A binder for this target has to satisfy two kinds of chemistry at once. The patch it covers has a greasy floor, built from leucine, valine and alanine, and that floor is ringed by charge: several acids on one side, with a few basic residues close by. Greasy side chains must reach the floor, charged ones must meet their opposites, and a charge in the wrong place may be costly to bury.

The target is a bacterial FHA domain-containing protein, and the binder is a nanobody, a single antibody domain that makes contact mainly through three loops, CDR1 to CDR3. The structures, contacts and binding effects described here are all computed; none has been measured in a laboratory.

Target sequence: MEIIAYVRSVNGVEIEVAAERWAHVVEAHDYMSGNLDMVLETVAEPDFVARGRRGELLAVRLFEKTNISRKHCVVVYREEEKRGFVITAFMTSRADKIRRRGIVWERKN

Starting nanobody: QVQLQESGGGLVQAGGSLRLSCAVSGITFSEASMYWYRQAPGKQRELVAIITNRGLTFYADSAKGRFTISRDNTKNTVYLQMDNLKPEDTAVYYCNAQAGGSSYWGQGTQVTVSS

Co-folded model of the target and the binder:
């Protein structure tokens, strides 16, 4: 398995981006092509992190300008003790729905 | 017309250092995220480093601790400082800009590390 990038999460866990997972992200959400930096930035410096249904985490960050419009980036990832990995990523206009899943971390202003 | 021009490649002995530069014109450089990739003969192009428009940096495992990406927005230039070079670092190094949903590539600069 080839790892194309690493990023440290808000919990200090090293999160891997596998080449296969990145290909999946772009296949499922073609507008994510060329936005690997957005994914890495979202994991490193989210606005908030929400809990997923099966123990995954959702890092969410607002981007005032994207290749589409003003959007939040959402990165779905899993932490396993000392390592983690990105599952998928996408953009949304409905970050409010993700926020209601239960916040486990939030940026202080 | 967008132009990305890499420079600073060359032949260096193992353990040596090189600094690559990529001068960018034709886009708003301060809003672009900048990438370095490399491609060795017979291998696929691989990510080396990223610097975002906000200055956040990310590195591939092979580059961590040895390479440093930086940018100078007053000169519209991104840099890759490569230290403790190894023969395995031999490749053509490409600069890539991601701006406004578009991807722009330089022609590449050859880095050759001899043992």
């Amino acid at each position: 398995m080839e790892i194309i990038a690493y990023v440290r999460s808000v919990n200090g866990v090293e999160i891997e981006v596998a080449a296969e997972r990145w290909a999946h992200v772009v296949e499922a959400h073609d507008y994510m092509s060329g936005n690997l930096d957005m994914v890495l930035e979202t994991v490193a410096e989210p606005d908030f992190v929400a809990r997923g249904r099966r123990g995954e985490l959702l890092a969410v960050r607002l981007f005032e300008k994207t290749n589409i419009s003003r959007k939040h980036c959402v990165v779905v990832y899993r932490e396993e003790e000392k390592r983690g990995f990105v599952i998928t990523a996408f953009m949304t206009s409905r970050a409010d729905k993700i926020r209601r899943r239960g916040i486990v971390w939030e940026r202080k202003n | 017309q967008v132009q990305l021009q890499e420079s600073g490649g060359g032949l260096v002995q193992a353990g040596g250092s090189l600094r690559l530069s990529c001068a960018v014109s034709g886009i708003t450089f301060s809003e672009a995220s900048m990438y370095w990739y490399r491609q060795a003969p017979g291998k696929q192009r691989e990510l080396v480093a990223i610097i975002t428009n906000r200055g956040l940096t990310f590195y591939a495992d092979s580059a961590k601790g040895r390479f440093t990406i930086s940018r100078d927005n007053t000169k519209n230039t991104v840099y890759l400082q490569m230290d403790n070079l190894k023969p395995e670092d031999t490749a053509v190094y490409y600069c890539n800009a991601q701006a406004g949903g578009s991807s722009y590539w330089g022609q590449g600069t050859q880095v050759t590390v001899s043992s």

Residues are numbered sequentially along each chain, not by an antibody numbering scheme.

In the starting model, CDR2 lies over the middle of the site. Its Phe58 packs on the target's Val7, Leu40 and Ala44, while Arg54 pairs with the target's Glu41 and Glu45. In CDR1, Ser33 and Tyr35 meet the target's Asp37, and Glu31 pairs with its Lys65. CDR3 adds Gln98, against the target's Gly34. Each mutant below changes one binder residue in the parent, meaning the best design so far.

## Mutant 1: L56R

What happens if a greasy CDR2 residue beside two acids becomes a positive one? The edit is L56R. In the parent, Leu56 packs on the target's Glu41 and Glu45.

Result: L56R is strongly disfavored by the calculation, and the parent stays as it was. The model does not settle on a trustworthy placement for this mutant, so there are no new contacts to interpret. Opposite charges should attract here, but that attraction evidently does not rescue the prediction, and the contacts cannot say why.

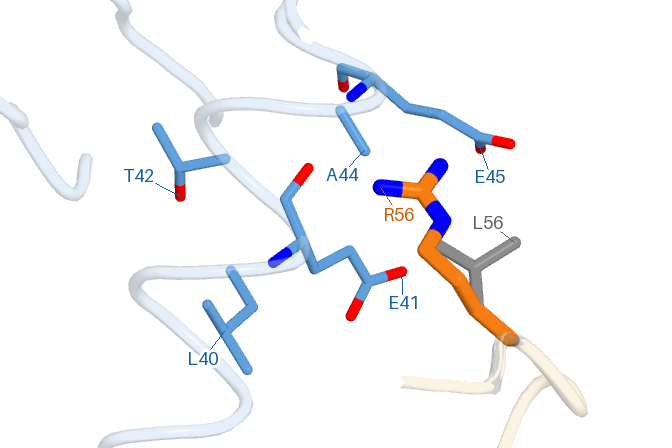
Close-up of L56R laid onto the parent's pose, with the old side chain gray, the new one orange, and the target's Leu40, Glu41, Thr42, Ala44 and Glu45 blue. Here and below, any dashes link polar atoms that lie close in one sampled model; the description keeps to bonds found in a majority of the models.

## Mutant 2: F58D

Does the middle of the site need a greasy side chain? The edit is F58D, which swaps a large aromatic ring for a small, negatively charged group. Phe58 sits in CDR2 and packs on the target's Val7, Leu40 and Ala44.

Result: predicted binding is far weaker, and the parent is kept. Again no reliable pose emerges, so the new contacts are unknown. The likely reason is that a charged aspartate is a poor match for the nonpolar side chains that Phe58 covers.

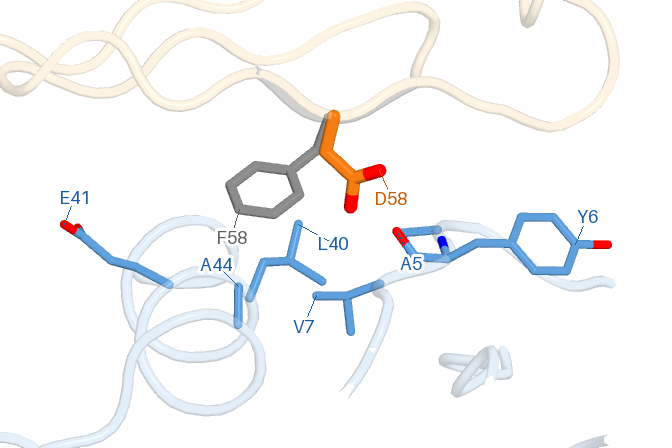
Close-up of F58D laid onto the parent's pose, with the target's Ala5, Tyr6, Val7, Leu40, Glu41 and Ala44.

## Mutant 3: Y59R

Can the residue next to Phe58 do more with a positive charge? The edit is Y59R, at the end of CDR2. Tyr59 makes only marginal contact with the target's Tyr6.

Result: Y59R is expected to enhance affinity, and it becomes the new parent. Arg59 packs on the target's Tyr6, shares a backbone-to-backbone hydrogen bond with it, and forms a salt bridge with the target's Glu14. The binder's Lys64 gives up its own salt bridge with Glu14, while Asp61 gains a hydrogen bond to Tyr6 and Phe58 now also packs on Glu41. The probable benefit is charge pairing: arginine offers Glu14 a positive partner that tyrosine cannot.

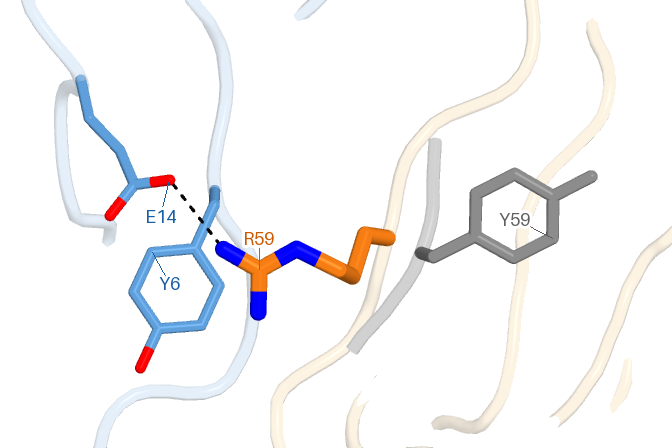
Close-up of Y59R, with the target's Tyr6 and Glu14.

## Mutant 4: G101E

What does a long acidic side chain do in CDR3? The edit is G101E. Gly101 lies near the target's Asn67 but hardly contacts it.

Result: the calculation puts this mutant far behind the parent, which is retained. Glu101 does pack on Asn67, yet two contacts disappear elsewhere: the salt bridge between the binder's Glu31 and the target's Lys65, and the packing of Gln98 on Gly34. One plausible reading is that a side chain at this glycine disturbs the loop around it, so one new contact comes at the expense of others.

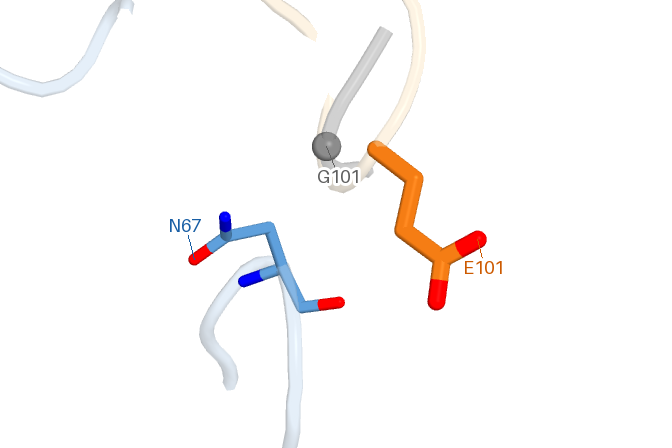
Close-up of G101E, with the target's Asn67.

## Mutant 5: E31Y

Is the charge at the edge of CDR1 useful? The edit is E31Y, which trades an acid for a neutral aromatic residue. Glu31 forms a salt bridge with the target's Lys65.

Result: E31Y is expected to reduce affinity, so the parent does not change. Tyr31 finds no lasting contact with the target. The loss probably reflects the missing negative charge, since tyrosine cannot form a salt bridge with lysine.

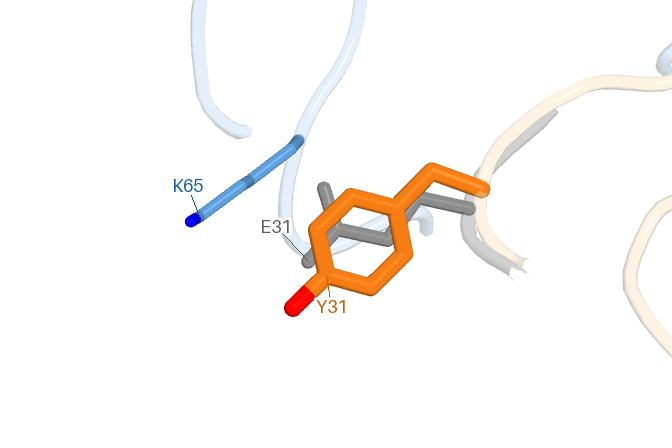
Close-up of E31Y, with the target's Lys65.

## Mutant 6: T57A

Does a CDR2 residue that makes no steady contact with the target still matter? The edit is T57A, which removes a hydroxyl and a methyl group between two residues that do touch the target, Leu56 and Phe58.

Result: the calculation is indifferent, and the parent carries on without the edit. Ala57 makes no steady contact either. This suggests that the side chain here has little direct part in binding.

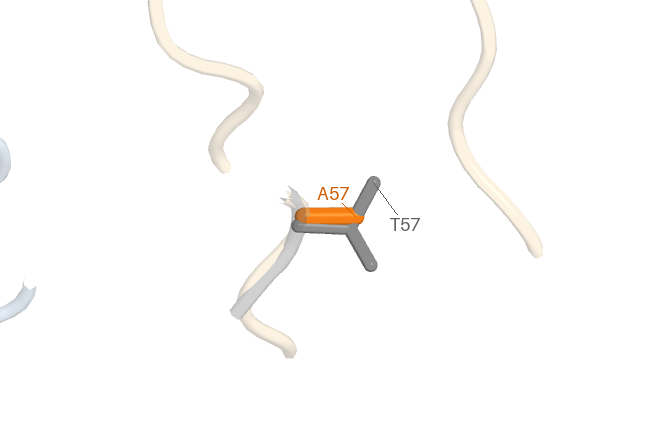
Close-up of T57A, where no target residue is near enough to be drawn.

## Mutant 7: A99I

Could a bulkier greasy residue in CDR3 find something to hold? The edit is A99I. Ala99 has no steady contact with the target, although its neighbor Gln98 does.

Result: predicted binding is about the same, and the edit is not carried forward. Ile99 still has no steady contact, and the binder's Ile50 no longer packs on the target's Asp37. Added greasy bulk probably brings little when it does not meet the target's surface.

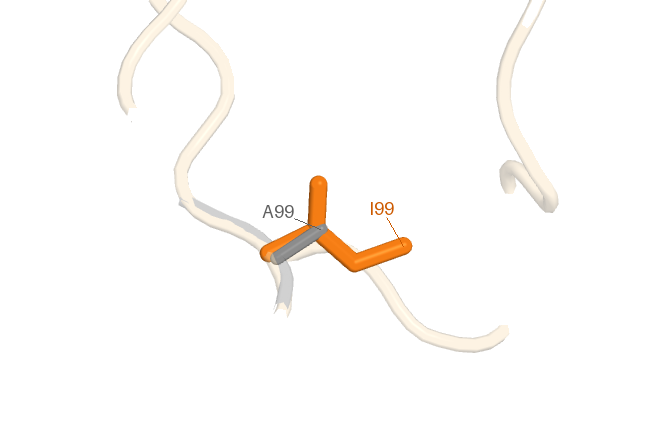
Close-up of A99I, where no target residue is near enough to be drawn.

## Mutant 8: G100L

What about adding greasy bulk one position further along? The edit is G100L. Gly100 comes close to the target's Asn67 but makes very little contact with it.

Result: predicted binding is stronger, and G100L joins Y59R in the parent. Leu100 packs on the target's Lys65 and Thr66. The salt bridge between the binder's Glu31 and Lys65 drops out of the model, so the gain comes in spite of that loss. Leucine probably helps by supplying a nonpolar surface that glycine, with no side chain, lacks.

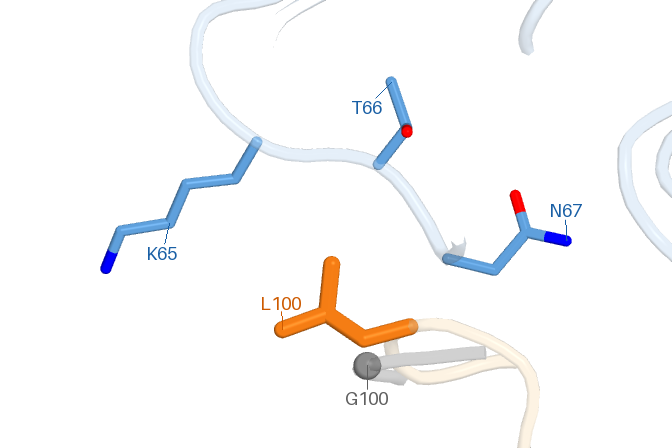
Close-up of G100L, with the target's Lys65, Thr66 and Asn67.

## Mutant 9: S33T

Is there room for one more methyl group in CDR1? The edit is S33T, which keeps the hydroxyl and adds a little bulk. Ser33 both packs on the target's Asp37 and hydrogen-bonds to it.

Result: S33T is strongly disfavored, and the parent stands. Thr33 keeps both contacts with Asp37, while the binder's Arg54 no longer packs on Glu41. That single loss hardly accounts for so large a drop. The extra methyl may be a tight fit, but the contacts do not show it.

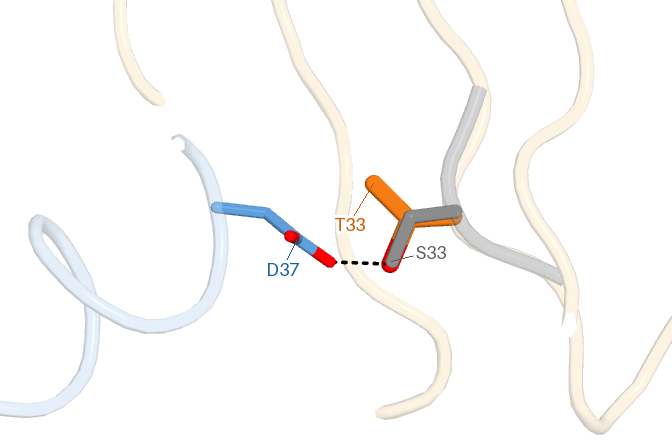
Close-up of S33T, with the target's Asp37.

## Mutant 10: F58V

If the center of CDR2 stays greasy but shrinks, does it still work? The edit is F58V. In the current parent, Phe58 packs on the target's Val7, Leu40, Glu41 and Ala44.

Result: this edit is expected to hurt badly, and the parent is unchanged. Val58 packs only on Ala5 and Leu40. The binder's Thr52 picks up packing on Asp37 and Glu41 and a hydrogen bond to Glu41, but Tyr35 stops packing on Asp37, Arg54 loses its salt bridge with Glu45, and Leu56 its packing on Glu45. Valine is probably too small to cover the area that phenylalanine covers.

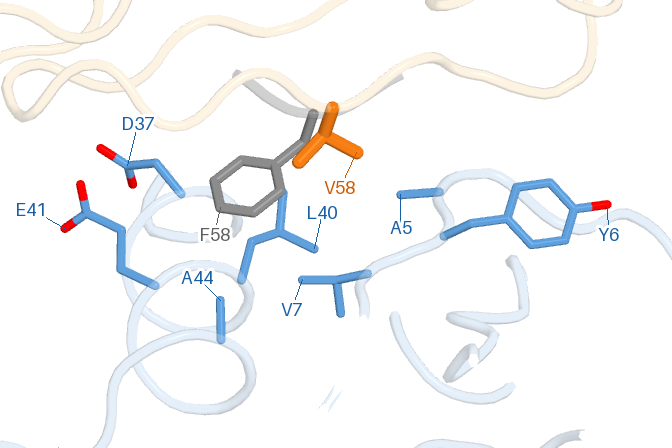
Close-up of F58V, with the target's Ala5, Tyr6, Val7, Asp37, Leu40, Glu41 and Ala44.

## Mutant 11: G101P

Can the second CDR3 glycine be replaced by a rigid, uncharged residue? The edit is G101P. As before, Gly101 makes only slight contact with the target's Asn67.

Result: predicted binding is weaker, though the drop is smaller than the one calculated for G101E in an earlier parent. Pro101 has no steady contact of its own, and the parent is kept. The neighboring Leu100 shifts its packing, gaining Asn67 and losing Lys65. Glycine allows a loop more freedom than any other residue, and the loop may need that freedom here.

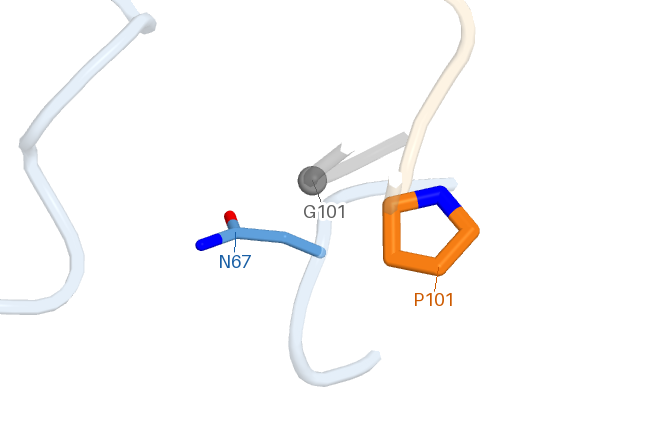
Close-up of G101P, with the target's Asn67.

## Mutant 12: R54K

Is a positive charge all that position 54 requires? The edit is R54K, which preserves the charge but changes the group that carries it. Arg54 packs on the target's Glu41 and forms salt bridges with Glu41 and Glu45, despite sitting close to the target's Arg61, which has the same charge.

Result: R54K is expected to reduce affinity, and the parent remains in place. Lys54 shows neither salt bridge, and only the unfavorable closeness to Arg61 is left. Arginine's broader charged group is probably better suited to pairing with two acids at once.

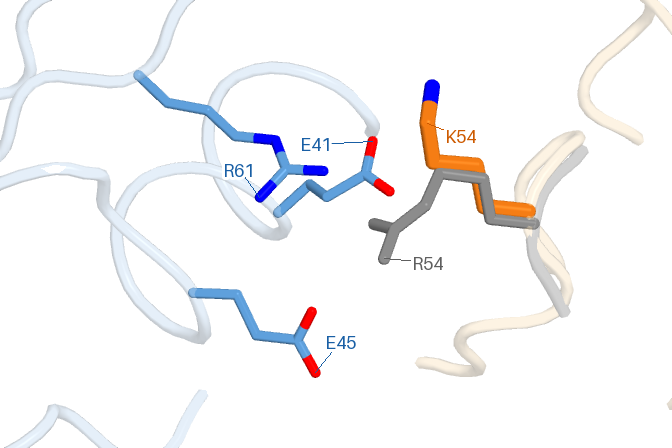
Close-up of R54K, with the target's Glu41, Glu45 and Arg61.

## Mutant 13: Q98D

Can a shorter, acidic residue stand in for a glutamine in CDR3? The edit is Q98D. Gln98 packs on the target's Gly34.

Result: the calculation rates this mutant much worse, and the parent holds. Asp98 has only a marginal contact with Gly34, and the binder's Arg54 stops packing on Glu41. Aspartate's shorter side chain probably cannot cover Gly34 as glutamine does.

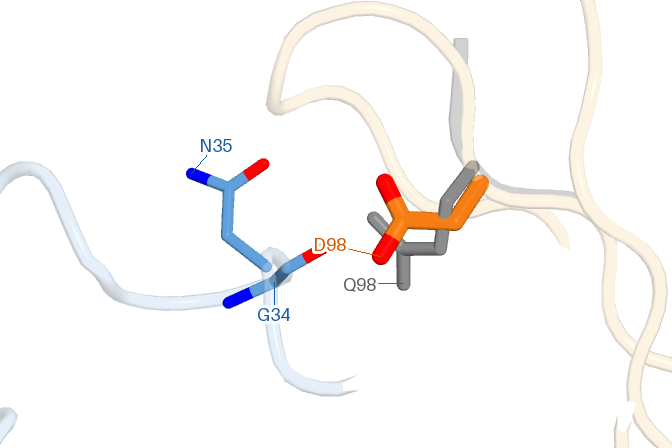
Close-up of Q98D, with the target's Gly34 and Asn35.

## Mutant 14: R54Y

Could an aromatic ring replace the arginine between the acids? The edit is R54Y. Arg54 is the residue that pairs with the target's Glu41 and Glu45 and packs on Glu41.

Result: predicted binding is far weaker, so the parent is not replaced. Tyr54 packs on Glu41 and on the target's Phe63, and the binder's Glu31 regains its salt bridge with Lys65. These gains do not make up the difference, probably because tyrosine has no positive charge to offer the two glutamates.

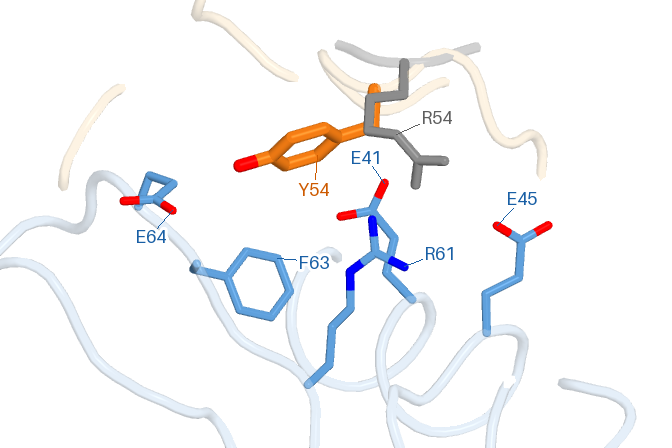
Close-up of R54Y, with the target's Glu41, Glu45, Arg61, Phe63 and Glu64.

## Mutant 15: F58L

Would a larger greasy residue than valine serve at position 58? The edit is F58L, which keeps the nonpolar character but gives up the aromatic ring. Phe58 still packs on the target's Val7, Leu40, Glu41 and Ala44.

Result: F58L is expected to hurt affinity severely, and the parent keeps its phenylalanine. The model gives no dependable pose, so the new contacts cannot be read. Leucine is smaller than phenylalanine and lacks its flat ring, which may leave this greasy surface poorly filled.

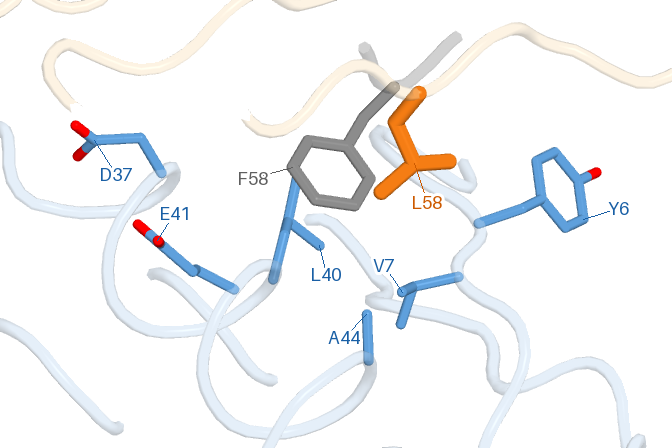
Close-up of F58L, with the target's Tyr6, Val7, Asp37, Leu40, Glu41 and Ala44.

## Mutant 16: R59F

Does position 59 need its charge, or would an aromatic ring do? The edit is R59F. In the current parent, Arg59 shares a backbone-to-backbone hydrogen bond with the target's Tyr6, while its salt bridge with Glu14 is no longer a steady contact.

Result: R59F is disfavored by the calculation, and Arg59 stays. Phe59 only grazes Ala5 and Tyr6. Two salt bridges return elsewhere, from the binder's Glu31 to Lys65 and from Lys64 to Glu14, yet the prediction still falls. Phenylalanine's lack of charge near Glu14 is a likely factor, though the contacts leave part of the result unexplained.

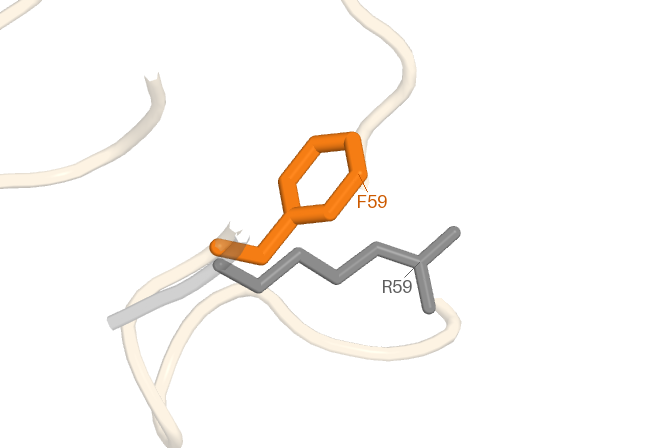
Close-up of R59F, where no target residue is near enough to be drawn.

## Mutant 17: S33A

What if position 33 loses its hydroxyl altogether? The edit is S33A. Ser33 packs on the target's Asp37 and hydrogen-bonds to it.

Result: S33A is favored by the calculation and enters the parent alongside Y59R and G100L. Ala33 still packs on Asp37 without the hydrogen bond, and the salt bridge between the binder's Glu31 and Lys65 returns. The hydrogen bond may never have repaid the cost of burying a polar group, which would also fit the poor showing of threonine, a residue that keeps the hydroxyl.

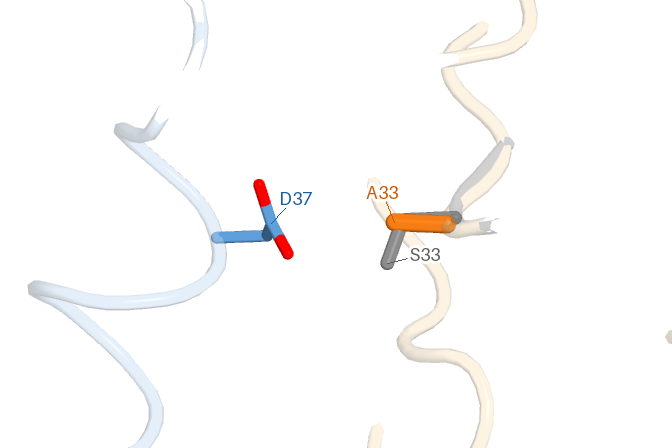
Close-up of S33A, with the target's Asp37.

## Mutant 18: L56R

Does L56R fare differently in a parent that has changed at three positions? Leu56 still packs on the target's Glu41 and Glu45.

Result: predicted binding is weaker again, though the drop is less severe than in the starting design. This time the pose can be read, and Arg56 forms a salt bridge with Glu45. The parent keeps Leu56. Arg54 already pairs with both glutamates, so a second positive charge may add too little to repay the lost greasy packing.

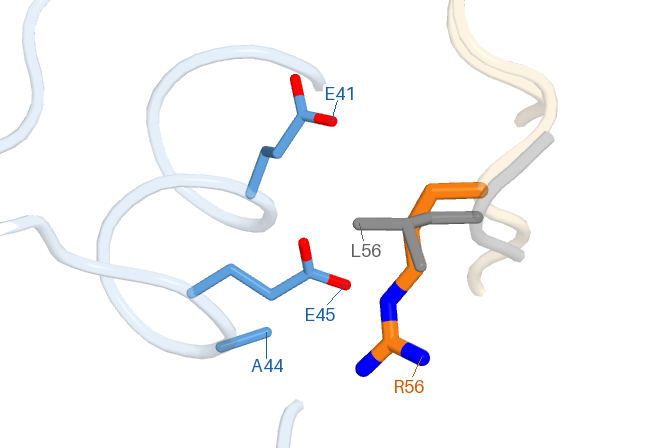
Close-up of L56R in the later parent, with the target's Glu41, Ala44 and Glu45.

## The final design

The overall best is the parent that carries Y59R, G100L and S33A. It is predicted to bind far more strongly than the starting nanobody, and its modelled interface is a confident one.

Final nanobody: QVQLQESGGGLVQAGGSLRLSCAVSGITFSEAAMYWYRQAPGKQRELVAIITNRGLTFRADSAKGRFTISRDNTKNTVYLQMDNLKPEDTAVYYCNAQALGSSYWGQGTQVTVSS

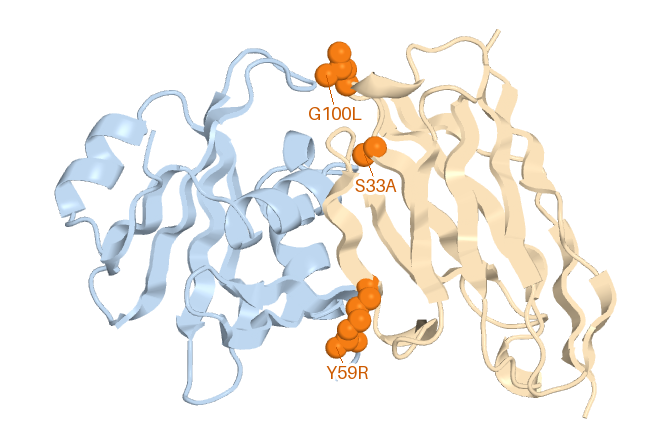
The whole final complex, with the target pale blue, the nanobody pale orange, and the side chains that differ from the start shown as orange spheres.

## What this target wants from a binder

The predictions favor a large aromatic residue at the center of CDR2. Phe58 covers the target's Val7, Leu40, Glu41 and Ala44, and aspartate, valine and leucine all fall far behind it. Other aromatic residues remain untested.

Around that center, charge has to be placed with care. Position 54 favors arginine, which pairs with Glu41 and Glu45; lysine and tyrosine both do worse. Position 56, beside the same acids, favors greasy leucine over arginine in both parents tried. Position 59 favors arginine over tyrosine and phenylalanine, with Glu14 as its likely partner. At position 31, glutamate is preferred to tyrosine and can pair with Lys65, but that salt bridge is helpful rather than essential, because G100L improves the prediction while losing it.

Against Asp37, position 33 favors small, nonpolar alanine over serine, and serine over threonine. In CDR3, glutamine at position 98 is preferred to aspartate, and leucine at position 100 gains packing on Lys65 and Thr66. The next residue, Gly101, is best left alone, since both glutamate and proline weaken the prediction. Positions 57 and 99 appear tolerant of the single edit tried at each.

The things to avoid, then, are shrinking or charging the residue at position 58, removing the arginine at 54, and adding a side chain at 101. A new contact is also no guarantee of a gain: several mutants acquire one and are still predicted to bind less well.